# An antibody Fv against a helical site on a response regulator

Small polar side chains, an aromatic ring and several lysines shared one mostly helical surface on the target, a response regulator transcription factor from the FCB group of bacteria (possibly a single domain of it). The chemical problem was to cover that surface while replacing the water around its polar groups and accommodating its positive charge. All structures and binding effects described here came from computer prediction, with no measurement behind them.

Target sequence: MERSTKITSTESGILQLLQKGFSNKKISKETGVTINTVKYHLKQIYKKLHAHNRVEAINKFKDINSKPHTQ

Starting Fv: VH: QVQLTESGPGLVAPSQSLSITCTVSGFSLTSYEVHWVRQPPGKGLEWLVVIFEDGSTAYNSALKSRLSISKDNSKSQVFLKMNSLQTDDTAMYYCARNNYFDYWGQGTTLTVSS VL: DIELTQSPATLSVTPGDSVSLSCRASQSVDDELHWYQQKSHESPRLLIKYATTRMSGIPSRFSGSGSGTDFTLSINSVETEDFGMYFCQQSDDMPFTFGGGTKLEIK

Predicted structure:
Amino acid sequence: MERSTKITSTESGILQLLQKGFSNKKISKETGVTINTVKYHLKQIYKKLHAHNRVEAINKFKDINSKPHTQ
Amino acid sequence: QVQLTESGPGLVAPSQSLSITCTVSGFSLTSYEVHWVRQPPGKGLEWLVVIFEDGSTAYNSALKSRLSISKDNSKSQVFLKMNSLQTDDTAMYYCARNNYFDYWGQGTTLTVSS
Amino acid sequence: DIELTQSPATLSVTPGDSVSLSCRASQSVDDELHWYQQKSHESPRLLIKYATTRMSGIPSRFSGSGSGTDFTLSINSVETEDFGMYFCQQSDDMPFTFGGGTKLEIK
């Protein structure tokens, strides 16, 4: 892993809102960042999750969080 | 009223570093991203870098190794640094607001000449 | 990088003529395409954002159309103040890129 593939805390917050079906505009209102900043973070998220759209990104994020059991 | 104003050194020698400042008024750097764009004499526009209101940055990959951007929200200032200047870095340097650049500064000329 | 190709490079017209300026993207940019006017020794001026939305203060003779890869800026009845350079810019993916421009000049 020569480049970061980890979802940052900012990106995780955006993904949680994306899971609720929020539009970019609603994500912008909830996070207090602009729509342009939301768009930028989503593109970074898609790159890190190897996702091509929001549905694929949501599904891959659910898989990561599914049984995230650490002791 | 929204205003952006660039200030820089004007003339520099090759291999030196550029530092230019964009001073903004009429809006907060916590509410809008600011971009740097350059235009060589008689040529088109080239996007360089953005700093978002949350402090995140993105760079034109062709120039990333030589560029850095930062800001001071309390002073309403955005800072661009470019290292290892060459003659083809000669251009007008603009700062602009938003992703569709609704406001531009007047620009500051950089000439790189030995 | 997304390449924007503007055509023609130069339009020579008489005031009162109507013109269309083309911008073609190398891949879809959806509606993330913006148009600027630049006069000699001035900063660019935003005319149209998001392909079709005219900015406040821009005369109604300017209009934008298109989506995806093919975009058009139309000027109905060119006025003498309209001569200058016109650029398109995409904000769909970074690096943001500009077209090479169309020069609108008096015939």

Binder residues are labelled heavy or light and numbered sequentially along each chain. Residues without a chain label belong to the target. The site comprised V33 and T34 in a loop, followed by the helical residues I35, N36, T37, K39, Y40, H41, K43 and K47. A script chose the mutations, and each mutant was made from and compared with the incumbent, the best design up to that point.

## CDR-H2 and CDR-H1, from H41 to N36

Heavy D54→N ranked higher than the starting design and became the incumbent. In CDR-H2, the aspartate had hydrogen-bonded to H41, whereas the neutral asparagine only grazed V33, T37 and H41. Heavy E53 also stopped packing against T37, and the backbone of heavy T57 lost its hydrogen bond to Y40. These losses did not explain the gain, though shedding a charge next to heavy E53 may have helped.

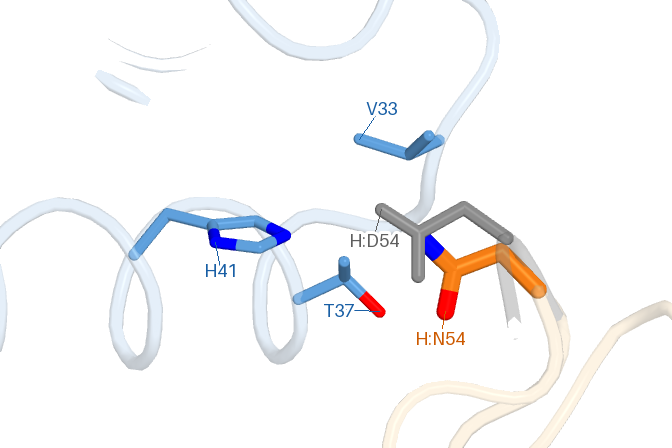
Heavy D54→N beside V33, T37 and H41, with the old side chain in gray, the new one in orange and target residues in blue. Here and below, any dashes link polar atoms that lie close in one sampled model; only those that persist from model to model count as bonds in the text.

With heavy F52→N, the design ranked far lower. The phenylalanine, also in CDR-H2, had packed against T37 and Y40, and the mutant could not be placed on the target with confidence. A small polar amide was probably a poor substitute for a broad nonpolar ring against a threonine and a tyrosine.

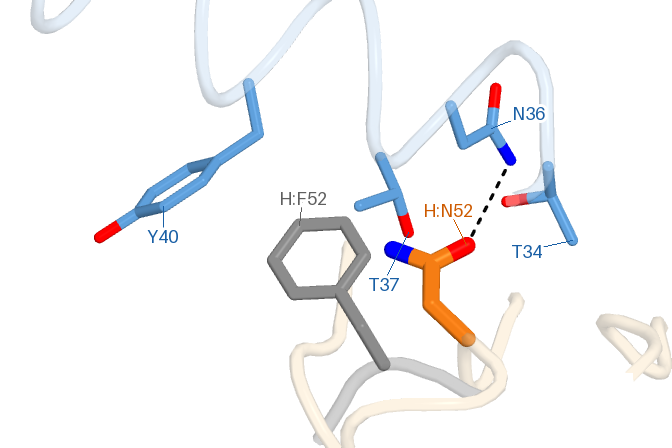
Heavy F52→N with target T34, N36, T37 and Y40.

Heavy E33→T also ranked far below the incumbent. This CDR-H1 glutamate had lain against N36 and hydrogen-bonded to it, while the threonine mutant yielded no reliable binding geometry. Threonine can form hydrogen bonds too, but it is uncharged and likely too short to reach the same partner.

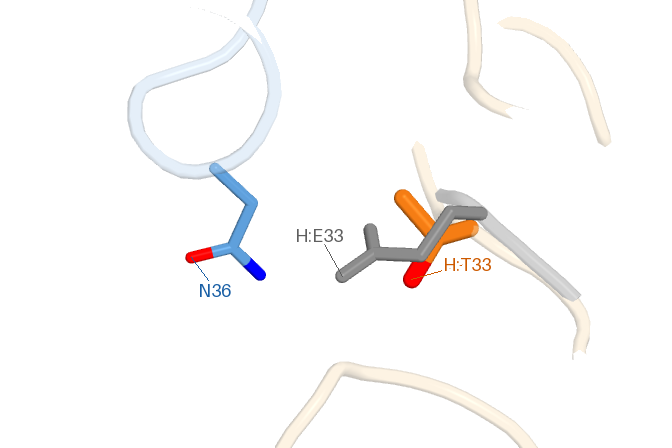
Heavy E33→T near N36, with the mutant overlaid on the incumbent's pose.

## CDR-L3 facing K43 and K47

The mutant carrying light D93→L ranked far lower. In the incumbent, this aspartate packed against K43 and formed a salt bridge with K47. With leucine, the modelled complex became uncertain. Leucine is of broadly similar shape but offers nothing to a lysine's charged tip, which suggested that the carboxylate mattered.

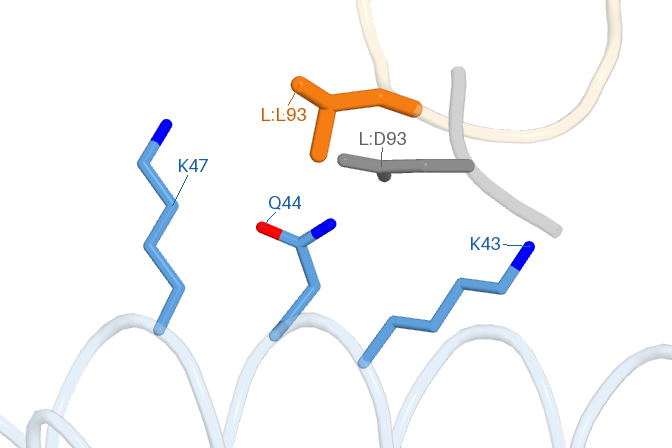
Light D93→L alongside K43, Q44 and K47.

Light D93→R likewise fell far down the ranking, and no dependable pose emerged. Arginine replaced the partner of K47 with a positive charge that both nearby lysines would be expected to repel. The incumbent kept its aspartate.

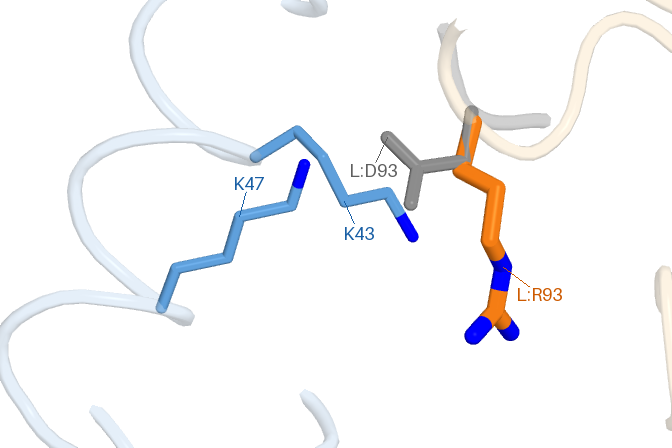
Light D93→R near K43 and K47, superimposed on the incumbent's pose.

## CDR-H3 around N36

Heavy N99→G ranked far lower than the incumbent. The asparagine had rested against N36, and without it the Fv had no convincing placement. Glycine removed the side chain and may also have made this short loop more flexible.

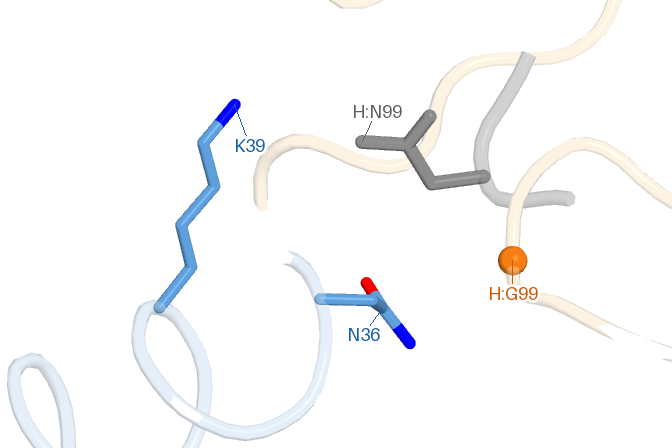
Heavy N99→G with N36 and K39.

One position earlier, heavy N98→S ranked lower. Serine preserved the hydrogen bond that asparagine had made to N36, and heavy N99 gained one to the same residue. Hydrogen bonding therefore did not account for the decline, and the smaller side chain may simply have filled the space less well.

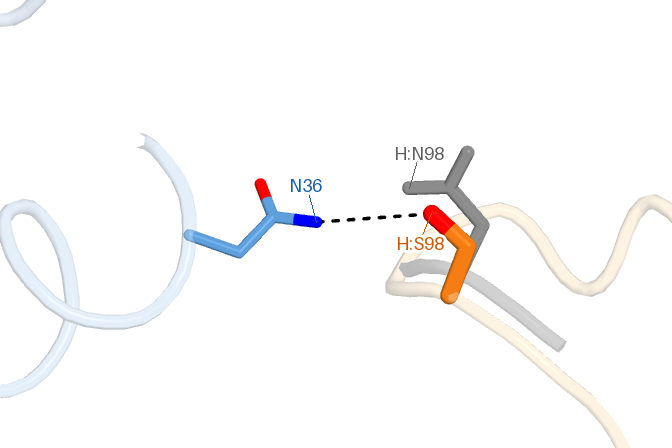
Heavy N98→S next to N36.

Heavy N98→W ranked higher and took over as the incumbent, with heavy N54 retained. Tryptophan gave up the hydrogen bond to N36 and instead packed against both T34 and N36, while heavy N99 again picked up a hydrogen bond to N36. Since that neighbouring bond had also appeared with serine, the indole's broad coverage of the start of the helix was the likelier source of the gain.

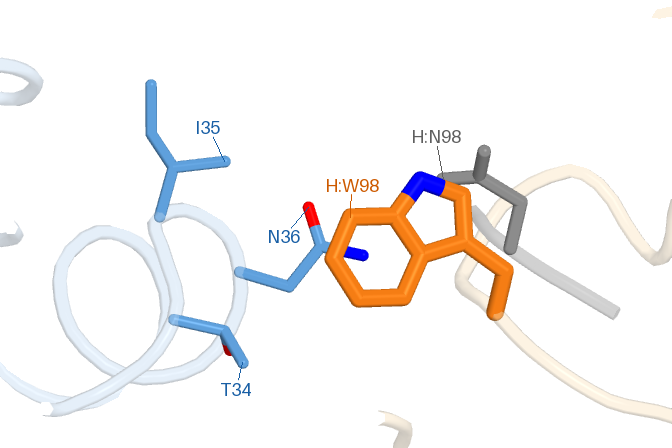
Heavy N98→W beside T34, I35 and N36.

## CDR-H2 and CDR-H3, around Y40 and N36

The design ranked far lower with heavy T57→A. Both the threonine and the alanine made only marginal contact with Y40, although the mutant also lost the packing of light D93 against K43. Direct contacts said little about so large a drop. The branched threonine may have supported the shape of CDR-H2, and through it the seating of the Fv.

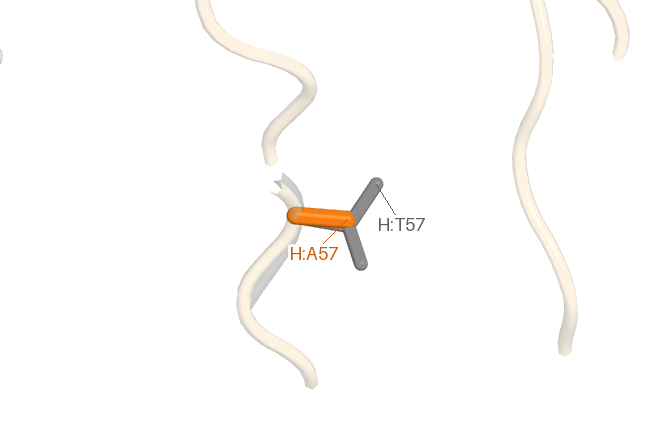
Heavy T57→A, with no target residue close enough to be drawn.

Heavy N99→G, now made in the incumbent containing heavy W98, ranked lower. The asparagine had both packed against N36 and hydrogen-bonded to it, whereas glycine scarcely reached it. The penalty was milder than before, perhaps because the tryptophan helped hold the loop on the target, but asparagine was preferred in both backgrounds.

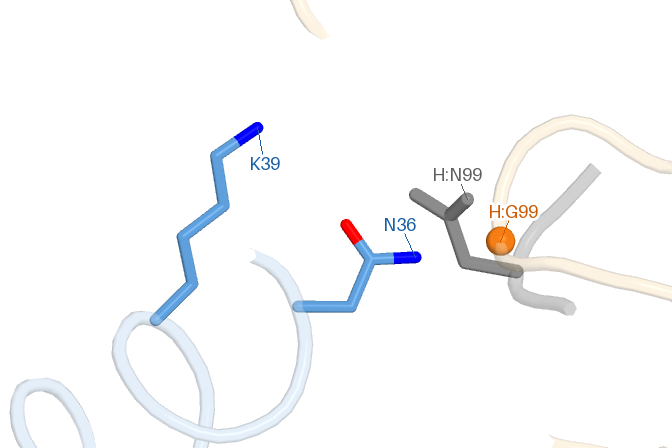
Heavy N99→G in the heavy W98 background, with N36 and K39.

Heavy S56→K left the ranking about where it was. The CDR-H2 serine had only brushed H41, and the longer lysine lay against Y40. Any benefit from that packing may have been offset by bringing a positive charge to a lysine-rich surface. The mutation was not carried forward.

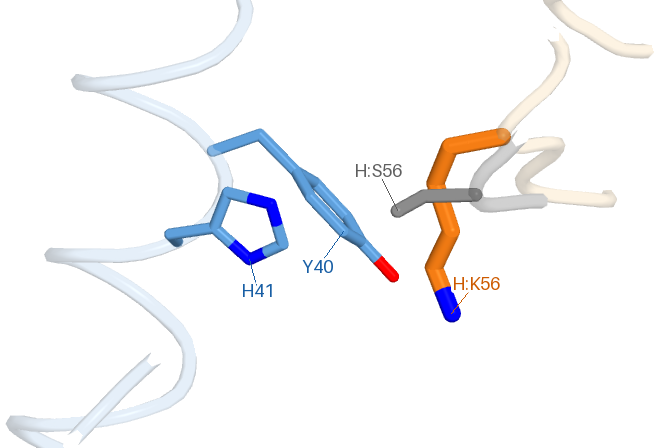
Heavy S56→K near Y40 and H41.

Heavy W98→E dropped the design far lower in the ranking. Where tryptophan had covered T34 and N36, glutamate made only faint contact with N36. The disruption spread, as heavy E33 lost its hydrogen bond and packing with N36 and heavy N99 lost its packing there. A second carboxylate near heavy E33 may have unsettled the whole cluster.

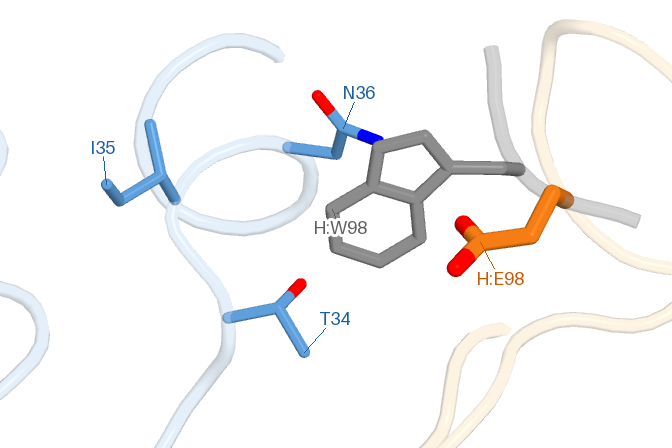
Heavy W98→E with T34, I35 and N36.

## The lysine patch and the region around T34

Light D93→S ranked below the incumbent. Serine lacked the salt bridge to K47 and kept only a glancing contact with K43. Its penalty was smaller than those of leucine and arginine, although those had been tested before heavy W98 was present. All three results were consistent with a preference for negative charge here.

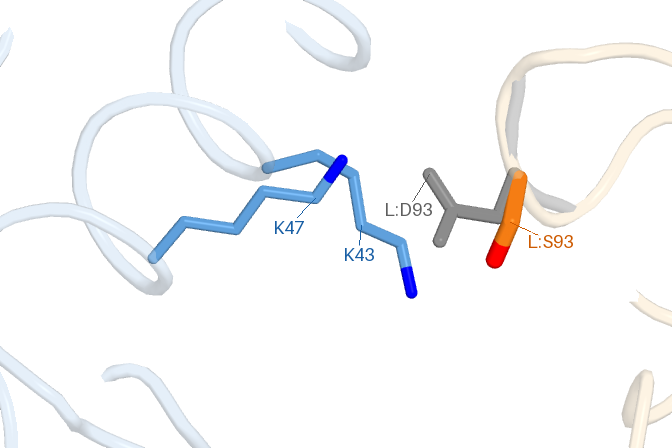
Light D93→S beside K43 and K47.

For heavy W98→G, the ranking was far lower. The packing against T34 and N36 disappeared, and glycine held no persistent contact with the target. Together with the serine and glutamate results, this suggested that the position benefited from a large, uncharged side chain.

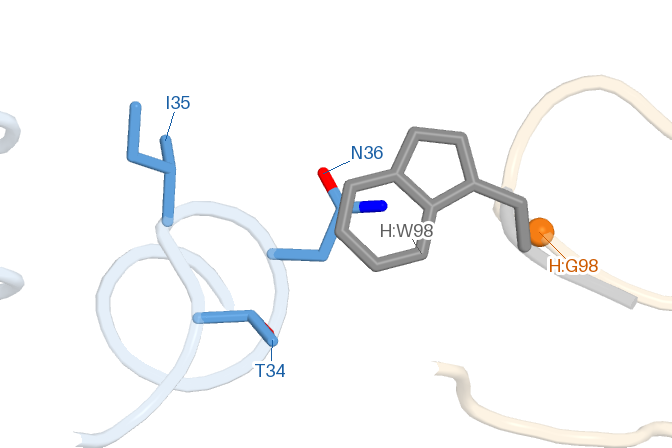
Heavy W98→G near T34, I35 and N36.

Heavy E53→Y ranked far lower as well. This CDR-H2 glutamate had packed against V33 and T34 and hydrogen-bonded to the backbone of T34 and the side chains of T34 and T37. The tyrosine mutant gave no trustworthy pose. A carboxylate is well suited to gathering the hydroxyls and exposed backbone at the start of a helix, and a bulky phenol probably could not reproduce that arrangement.

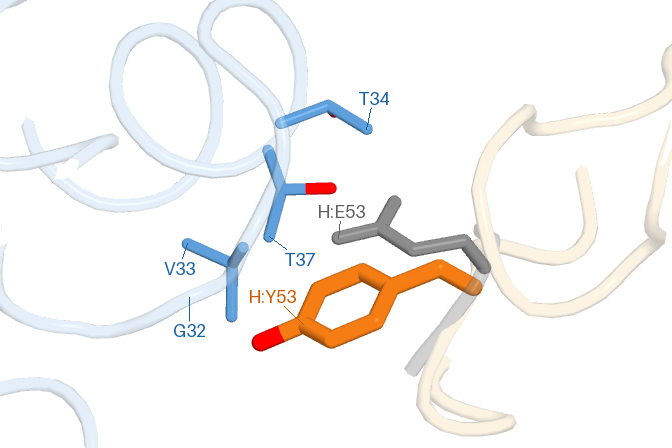
Heavy E53→Y laid onto the incumbent's pose, with G32, V33, T34 and T37.

Light D92→W ranked about level with the incumbent and was not kept. The CDR-L3 aspartate had formed a salt bridge with K43, and tryptophan packed against that lysine instead. Lysine has a hydrocarbon stem as well as a charged tip, so one kind of contact plausibly compensated for the other.

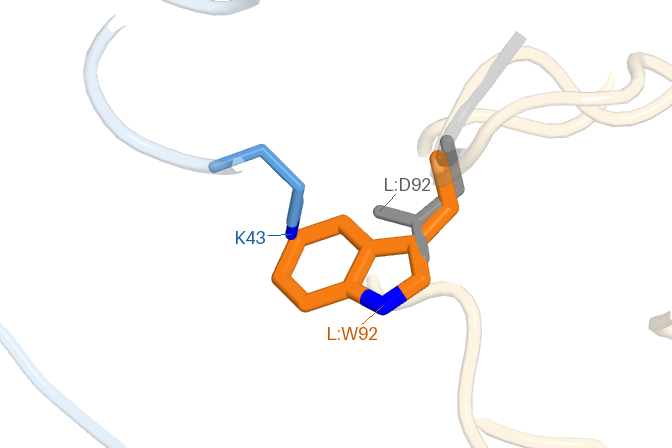
Light D92→W next to K43.

## CDR-H2 beside H41

Heavy S56→E ranked higher and became the incumbent. Serine had hardly reached H41, but glutamate hydrogen-bonded to it, giving the histidine an acidic partner as heavy D54 had at the start. Lysine had brought no gain at this position, so length alone seemed insufficient. The carboxylate's ability to accept a hydrogen bond, and perhaps its charge, offered a better explanation.

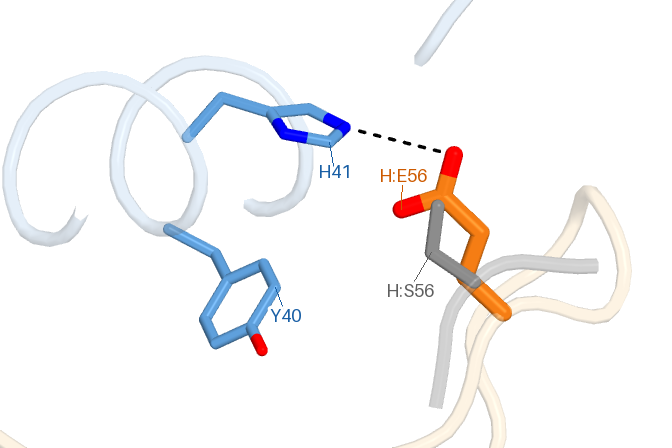
Heavy S56→E with Y40 and H41.

## The assembled interface

The best design overall combined heavy D54→N, heavy N98→W and heavy S56→E with the original light chain. It ranked far higher than the starting Fv, and its interface was predicted with confidence.

Final Fv: VH: QVQLTESGPGLVAPSQSLSITCTVSGFSLTSYEVHWVRQPPGKGLEWLVVIFENGETAYNSALKSRLSISKDNSKSQVFLKMNSLQTDDTAMYYCARWNYFDYWGQGTTLTVSS VL: DIELTQSPATLSVTPGDSVSLSCRASQSVDDELHWYQQKSHESPRLLIKYATTRMSGIPSRFSGSGSGTDFTLSINSVETEDFGMYFCQQSDDMPFTFGGGTKLEIK

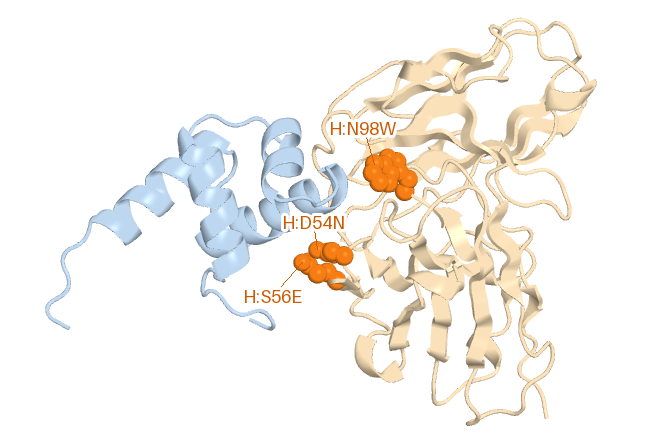
The whole final complex, with the target in pale blue, the binder in pale orange and the side chains at heavy N54, E56 and W98 as orange spheres.

## What the predictions favored at this site

Around the start of the target helix, the predictions favored precise polar contacts next to aromatic packing. Heavy E53 engaged T34 and T37, while heavy E33 and heavy N99 hydrogen-bonded to N36. Heavy W98 covered T34, I35 and N36 in the final model, and heavy F52 lay against T37 and Y40, with heavy A58 and light M94 also packing on that tyrosine. Near H41, the preferred combination was a neutral asparagine at heavy position 54 and a glutamate at heavy position 56.

The lysines were met mainly by light-chain acids: light E32 paired with K39, light D92 with K43 and light D93 with K47. Light Y50 added a hydrogen bond to K39. Light position 92 tolerated tryptophan, but light position 93 did best with aspartate, and the contacts of light E32 and Y50 were never tested by mutation.

The changes to avoid, by these predictions, were removing or reversing the charge of light D93, shrinking heavy E33, F52 or N99, replacing heavy E53 with a bulky ring, and putting a small or acidic residue at heavy position 98. Heavy T57 was also best left in place, despite having almost no direct contact with the target.